# Shaping a nanobody against a bacteriocin immunity protein

The target was a bacteriocin immunity protein from Lactobacillales.

Target sequence: MYFLKDTKKKEAIREISLLVNYLESRDDKSSGLLDIIDVLKQVYKNLEDAKNPEALLNKLINYIRSVAMQYKIHFPSKEEKLIIDLEVLGQRAGLNGRYMADFSDKSQFYSLLENIPRHN

Starting nanobody, numbered sequentially along its chain: EVQLVESGGGLVQAGGSLGLSCSASGLTFELYRMGWYRQAPGKQREFVARINLVDTTKYADTVKGRFTISRDNAKNTVYLQMNSLKPEDTAVYYCSSENITGERYWGQGTLVTVSS

Predicted starting complex, target first:
Amino acid sequence: MYFLKDTKKKEAIREISLLVNYLESRDDKSSGLLDIIDVLKQVYKNLEDAKNPEALLNKLINYIRSVAMQYKIHFPSKEEKLIIDLEVLGQRAGLNGRYMADFSDKSQFYSLLENIPRHN
Amino acid sequence: EVQLVESGGGLVQAGGSLGLSCSASGLTFELYRMGWYRQAPGKQREFVARINLVDTTKYADTVKGRFTISRDNAKNTVYLQMNSLKPEDTAVYYCSSENITGERYWGQGTLVTVSS
Repeated sequence: MYFLKDTKKKEAIREISLLVNYLESRDDKSSGLLDIIDVLKQVYKNLEDAKNPEALLNKLINYIRSVAMQYKIHFPSKEEKLIIDLEVLGQRAGLNGRYMADFSDKSQFYSLLENIPRHN
Repeated sequence: EVQLVESGGGLVQAGGSLGLSCSASGLTFELYRMGWYRQAPGKQREFVARINLVDTTKYADTVKGRFTISRDNAKNTVYLQMNSLKPEDTAVYYCSSENITGERYWGQGTLVTVSS
């Protein structure tokens, strides 16, 4: 089992924080974009103590790409660079394998004790 | 331990200018949205300005065009440039910080007095 090094965790936390701020700065936000923002914040909370932070990042990127496709969300180059950087940090998690029927399932980022924010 | 320390307050004549700064320690400054609030005697604390991690700014309507917020991540410092000051700008000005999950901190404030 591989763990993301502390330096790469800090890089991911910074990039997630920047991405959230870019997305929140948009004037018009679909429910899909609001869900992406919620999931980014949830991963931010969970990443430091994650058992497998690379797998968590891989799930995050799969979620972002799936929801963006569904809602036709475009990412300008500054945002796309952040997403790609996070994708690179998470791709090594493929060693653990993951089976998801729906990459756009928001609940996969929340514990049973947490409330999942709604935007519809 | 997080500390936010405001400076630059003082007495200034109406129509004048004053620059405030707020130095932060004990946090990863670049991950925090920074802001300024103010409280006049007997009034509720009110929003003045904020700047997020990607330099997007927002201002209260009462200060738009007169006040400018900026940040310097290398110095862990946020600034408030106040121009065309009015007596109604008299207040204690507070620095605030907030990360993307809502974790928030406050400074102890710096007094700005605008005389007519």

All structures and effects on binding described here were computed predictions, not measurements.

## CDR2 and its neighbors in CDR1

The first mutant, L53Y, was predicted to recognize the target far less well than its parent, the starting nanobody. In CDR2, L53 had rested against the target's S17 and N21. The tyrosine mutant could not be placed with confidence, so its contacts were unknown, but a rigid aromatic ring may have been too large to fit so close to the target helix. Leucine stayed.

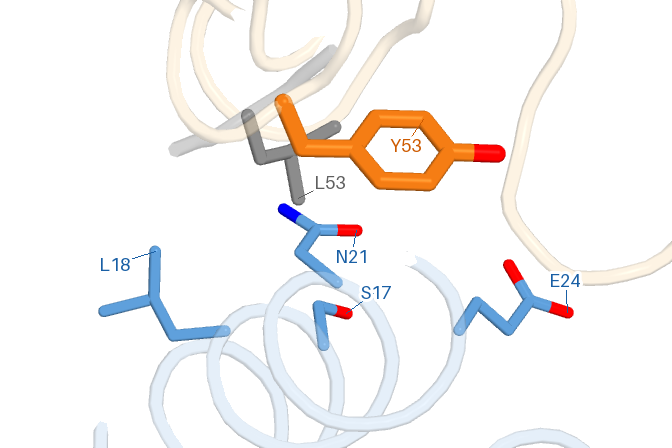
L53Y is shown with the old side chain in gray, the new one in orange, and target residues S17, L18, N21 and E24 in blue. In every panel, a dashed line is a polar contact in that particular model; the discussion ignores those that don't recur across predictions.

The computed effect of L31I/V54W on affinity was strongly detrimental. In the parent, L31 of CDR1 lay against the target's R14, and V54 of CDR2 against its N21 and Y22. No reliable binding geometry emerged for the mutant. Isoleucine branches closer to the backbone than leucine, and tryptophan is much bulkier than valine, so either could have spoiled the fit.

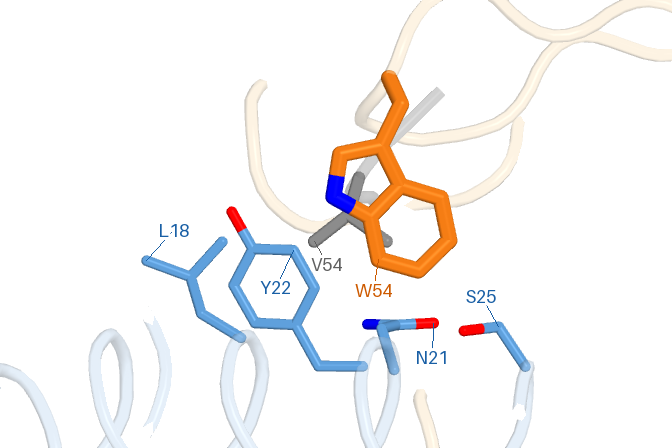
V54W is shown with target residues L18, N21, Y22 and S25.

As for the E30P variant, it was predicted to bind worse than the parent. E30 in CDR1 had formed a salt bridge with the target's R14, while the mutant's placement was uncertain. Proline carries no charge and restricts the backbone, so it may have both removed an attraction and distorted the loop. The starting sequence remained the parent.

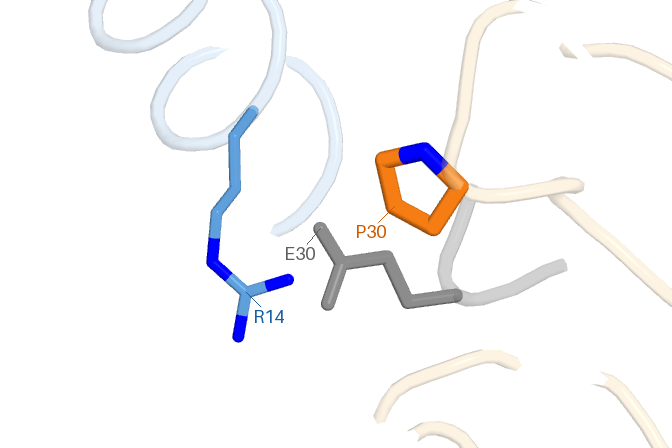
E30P is shown beside the target's R14.

The expectation for T56I was that it strengthened binding. The CDR2 threonine had touched the target's S25 and hydrogen-bonded to it. Isoleucine gave up the bond but kept the contact, and the binder's L53 and V54 now also reached the target's L18. A hydrogen bond near the surface competes with water and can be worth little, so the added nonpolar contact plausibly outweighed its loss. This mutant became the parent.

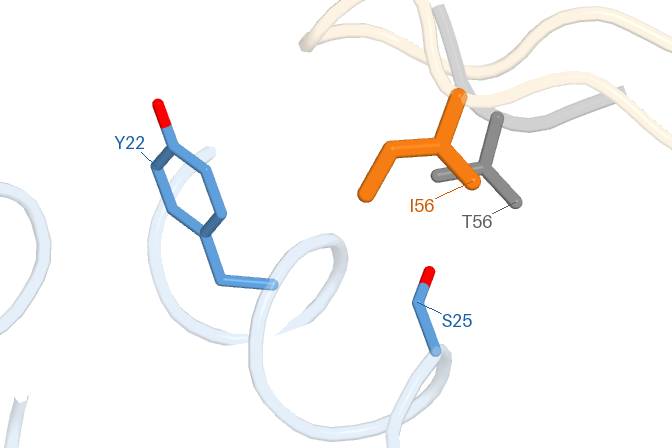
T56I is shown with target residues Y22 and S25.

## CDR2 and CDR3 around the target's S17 and N21

After N52Q/I100L, the modelled binder held the target far more loosely than the parent did. N52 in CDR2 had sat against the target's N21, hydrogen-bonding to that residue's backbone and to S25. Glutamine, longer by one carbon, only grazed N21. In CDR3, I100 had contacted the target's S17, V20, K41 and Y44, and leucine kept all but K41.

The changes spread: the binder's V54 lost the target's L18 and N21, and its T101 lost the target's K45. Both mutations preserved chemical character, which suggested that length and shape mattered, although the pair did not reveal each one's share.

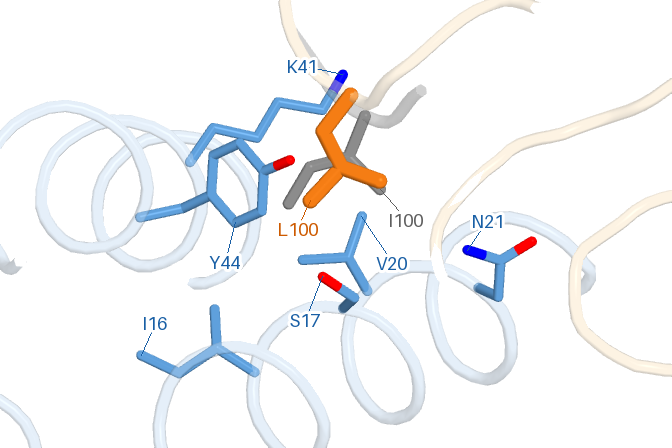
I100L is shown with target residues I16, S17, V20, N21, K41 and Y44.

With L53S/I100L, predicted recognition of the target deteriorated sharply. L53 had lain along the target's S17, L18 and N21, with a backbone hydrogen bond to N21. Serine offered a hydrogen bond to N21 but none of that packing, and the binder's L100 again missed the target's K41. Either change could have been responsible, and neither was kept.

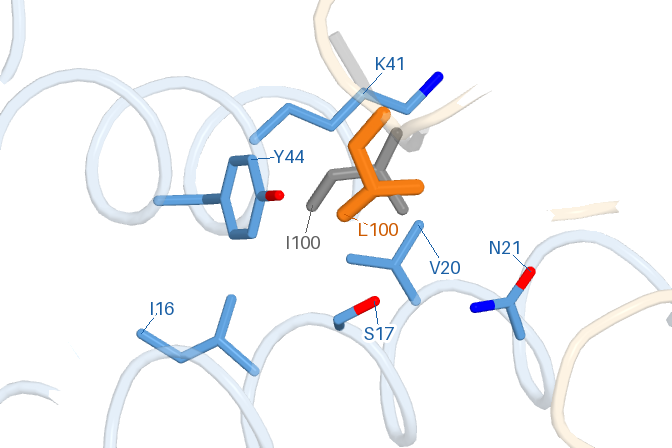
I100L, here paired with L53S, is shown among target residues including S17, V20, K41 and Y44.

The computed effect of L53G on affinity was beneficial. Glycine only brushed the target's L18 and N21, giving up leucine's packing and backbone hydrogen bond, while the binder's E30 gained close contact with the target's R14. The local contacts alone did not explain the gain. Glycine has no side chain and allows unusual backbone angles, so it may have relieved crowding or strain in CDR2. The parent now carried L53G/T56I.

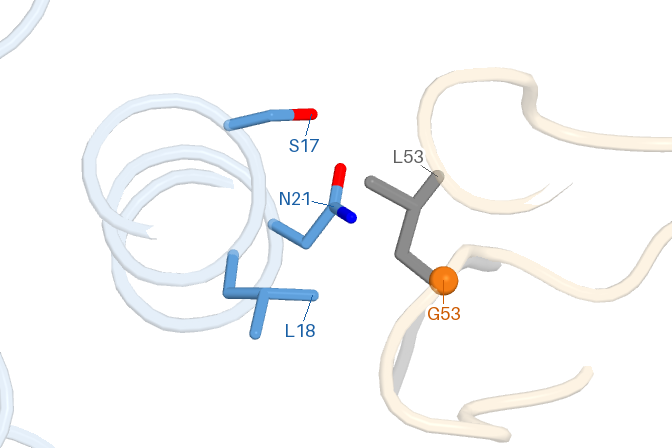
L53G is shown with target residues S17, L18 and N21.

## The loops along the target's R14 to N21

The L31D/G53L variant was predicted to bind far worse than this new parent. Where the binder's L31 had leaned on the target's R14, aspartate formed a salt bridge. However, neighboring E30 lost its own bridge to R14 and gained a backbone hydrogen bond instead, so the charge pairing had merely moved.

The restored L53 recovered its contacts with the target's S17, L18 and N21, and the binder's N52 gained a hydrogen bond to N21. A richer set of contacts was thus no guarantee of a better design.

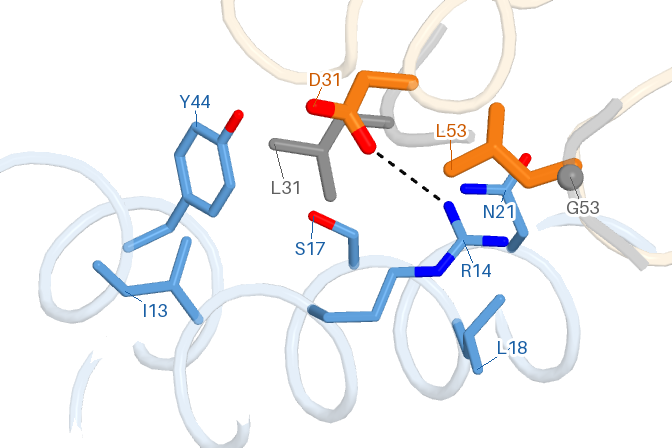
L31D and G53L are shown with target residues including R14, S17, L18 and N21.

G53F was expected to weaken binding greatly. Glycine had made only glancing contact with the target's L18 and N21, and the phenylalanine mutant had no dependable placement. As with tyrosine earlier, the likely reading was that this part of CDR2 could not accommodate a ring.

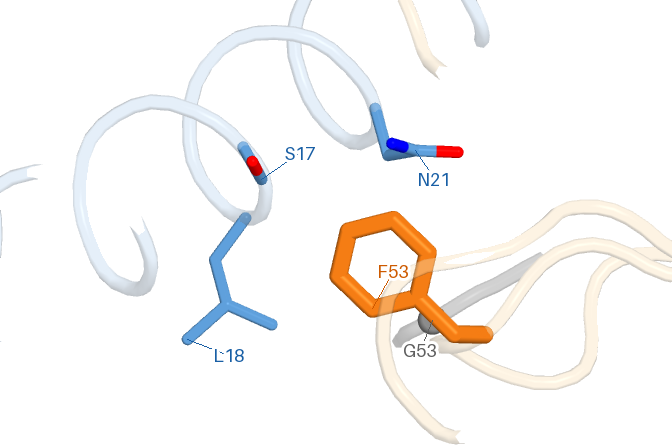
G53F is shown with target residues S17, L18 and N21.

After L31V/G53R, the binder's predicted grip was much looser than the parent's. The shorter valine lost leucine's contact with the target's R14 and found no stable replacement. Arginine, in place of the glycine that had skimmed the target's L18 and N21, brought a positive charge near the positive R14. The binder's Y32 gained contact with the target's N21, but repulsion, lost packing or both probably outweighed it.

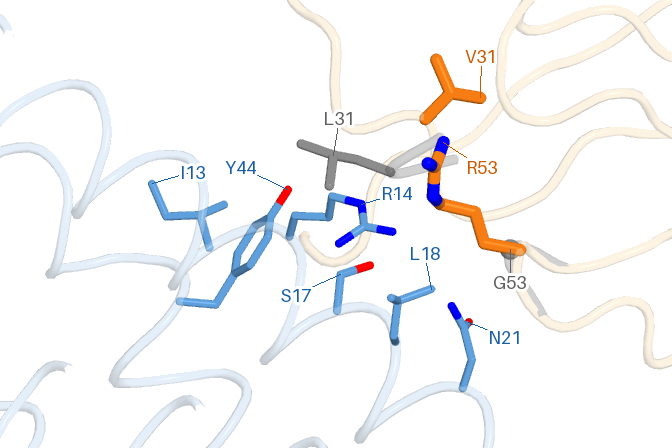
L31V and G53R are shown with target residues including R14, S17, L18 and N21.

When L31T/I100Q was made, modelled recognition deteriorated markedly. Threonine kept leucine's contact with the target's R14 and added contact and a backbone hydrogen bond with S17. Glutamine hydrogen-bonded to the target's S17 and N21 and still touched S17, V20 and Y44, but lacked isoleucine's contact with K41. Polar groups must shed water to enter an interface, and the new bonds may not have repaid that cost at one or both positions.

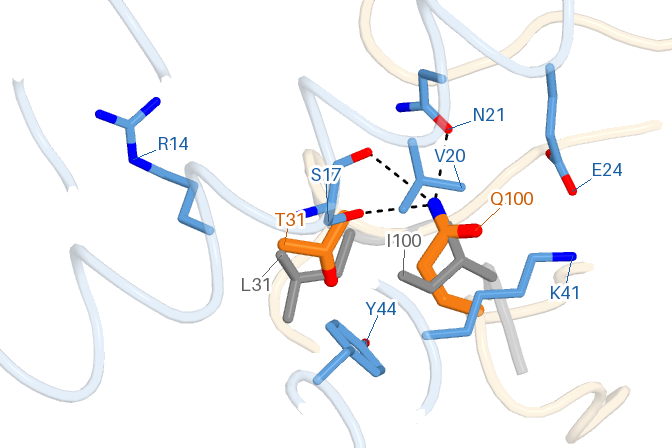
L31T and I100Q are shown with target residues including R14, S17, V20, N21, K41 and Y44.

The predicted effect of L31F on affinity was highly detrimental. Phenylalanine touched the target's R14, as leucine had, and extended to I13. Meanwhile, the binder's I100 lost contact with the target's K41. The larger ring may have shifted how the nanobody sat, gaining a local contact at the expense of the wider fit.

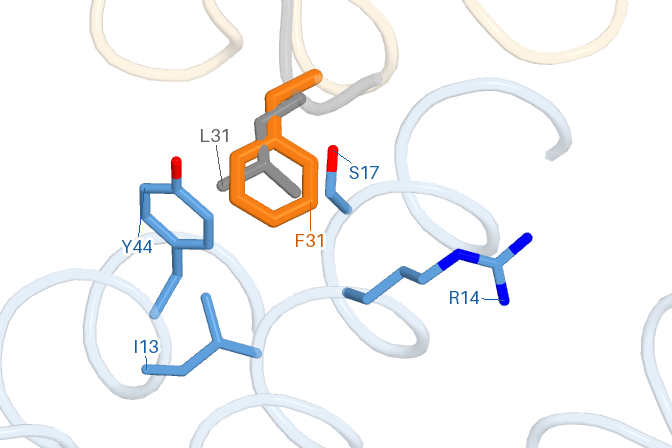
L31F is shown with target residues I13, R14, S17 and Y44.

## The binder residues near the target's N21

The G53H variant bound far worse than the parent in the prediction. Histidine replaced the glycine next to the target's L18 and N21, and the resulting complex was too uncertain to assign contacts. This polar ring fared as tyrosine and phenylalanine had, pointing to size or loop geometry more than polarity.

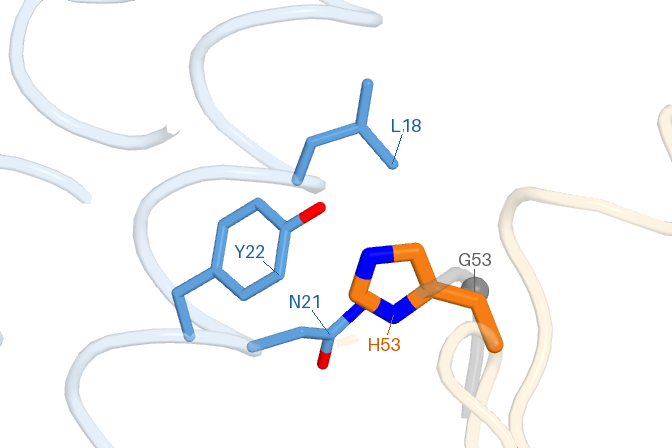
G53H is shown with target residues L18, N21 and Y22.

The forecast for N52I was weaker binding. Isoleucine still lay against the target's N21 but could not make asparagine's hydrogen bonds to the N21 backbone and S25. The binder's R33 gained a hydrogen bond to the target's N21 and a salt bridge with its E24. However, the binder's E30 lost its bridge to the target's R14, and its V54 parted from the target's L18 and N21. N52 therefore appeared to help position CDR2, and the parent remained L53G/T56I.

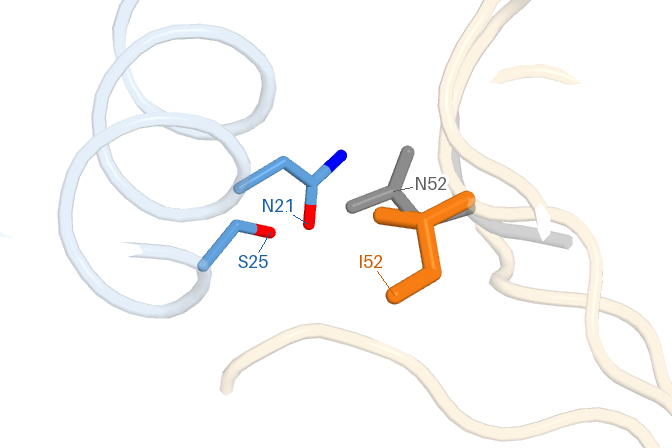
N52I is shown with target residues N21 and S25.

After T28D/R33I, the binder was predicted to hold the target more tightly than the parent did. Neither CDR1 position had made lasting contact in the parent. D28 still made none, and I33 only grazed the target's N21, so the contacts did not explain the gain. Both mutations made the binder's net charge more negative, which might have suited a target site bearing R14, K41 and K45, but neither was tested alone. Both were carried into the new parent.

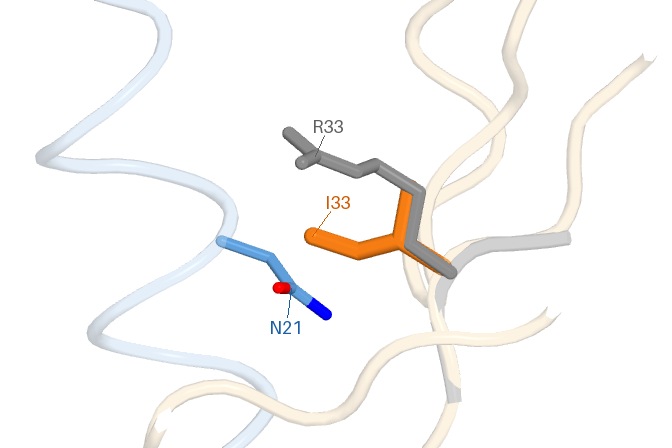
R33I is shown beside the target's N21.

## Nonpolar side chains around the target's S17

With G53L made in this parent, predicted recognition fell steeply. In place of glycine's light touch, leucine again lay against the target's S17, L18 and N21 and made its backbone hydrogen bond to N21. The binder's N52 also gained a hydrogen bond to N21. These added contacts did not account for the loss, but the mutation, now isolated from L31D, supported the inference that CDR2 benefited from glycine's small size or flexibility.

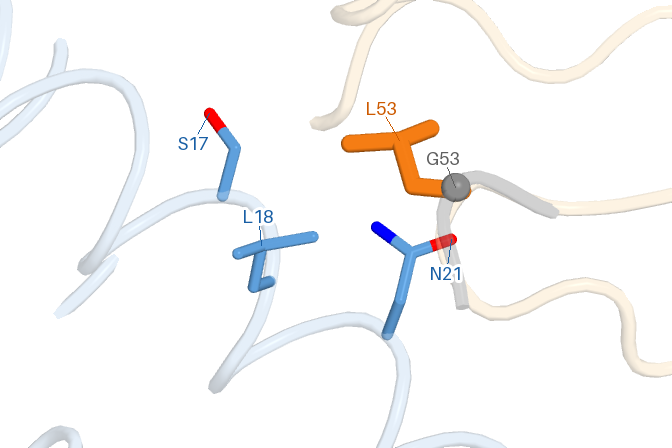
G53L is shown with target residues S17, L18 and N21.

The computed effect of L31F on this parent's affinity was severely detrimental. Phenylalanine contacted the target's R14 just as leucine had, so the contacts offered no explanation. The same outcome in two backgrounds nevertheless suggested that the ring fitted less well than the smaller, more flexible leucine.

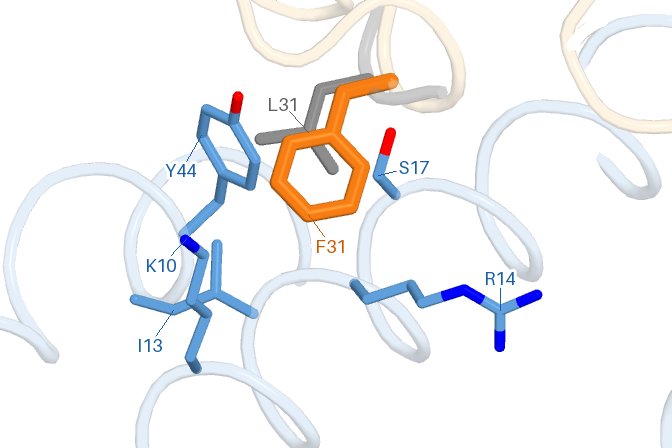
L31F is shown with target residues K10, I13, R14, S17 and Y44.

As for I100L alone, it was predicted to bind far worse than the parent. Leucine retained the target's S17, V20 and Y44 but lost K41, as it had in the paired mutants. Since leucine and isoleucine are isomers, the position of the branch probably determined how well the side chain fitted between these helical surfaces. I100L might therefore have accounted for much of the earlier losses alongside N52Q and L53S. Isoleucine stayed.

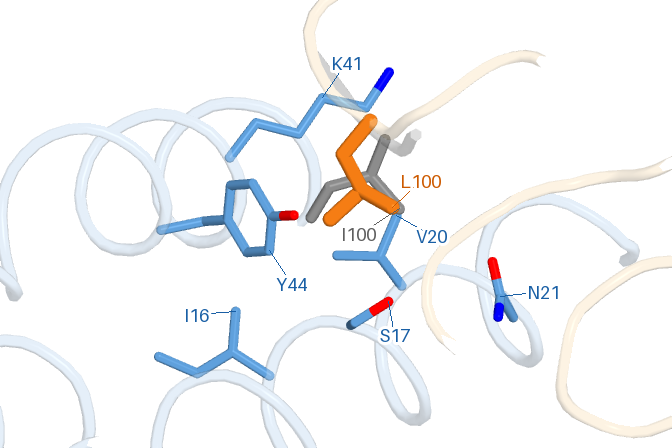
I100L is shown with target residues I16, S17, V20, N21, K41 and Y44.

## The whole interface

The best design carried T28D/R33I/L53G/T56I. It was predicted to bind far better than the starting nanobody, and its interface was modelled with confidence.

Final sequence: EVQLVESGGGLVQAGGSLGLSCSASGLDFELYIMGWYRQAPGKQREFVARINGVDITKYADTVKGRFTISRDNAKNTVYLQMNSLKPEDTAVYYCSSENITGERYWGQGTLVTVSS

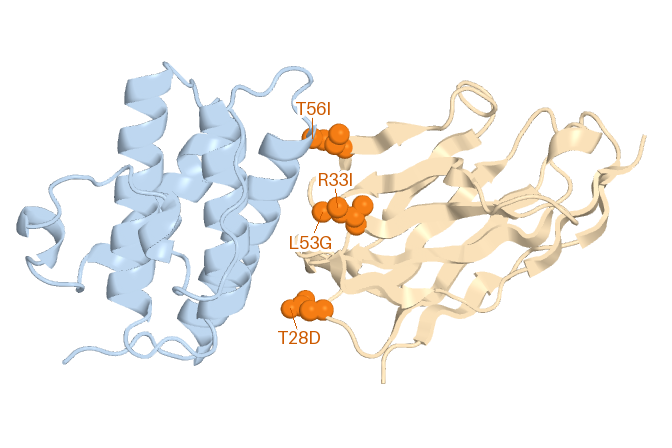
The whole final complex is shown with the target in pale blue, the binder in pale orange, and the side chains that differ from the start as orange spheres.

The predictions favored a binder that met the target's helices with all three loops. In CDR1, that meant an acidic E30 paired with the target's R14, and leucine at position 31 resting on the same arginine. D28 and I33 were favored as a pair, despite making little or no contact.

In CDR2, they favored the short amide of N52 for hydrogen bonds to the target's N21 backbone and S25, followed by glycine at position 53. The aliphatic V54 and I56 together covered the target's L18, N21, Y22 and S25. In CDR3, they favored isoleucine at position 100 against the target's S17, V20, K41 and Y44. The binder's T101 contacted the target's Y44 and K45, although no alternative was tried there.

The predictions argued against rings or leucine at binder position 53, phenylalanine at 31, proline at 30, isoleucine at 52 and leucine at 100. Tryptophan at 54, polar residues at 31 or 100, and a positive charge near the target's R14 were also suspect, but were tested only in pairs. Overall, predicted binding appeared to depend more on the shape and fit of each side chain than on adding contacts.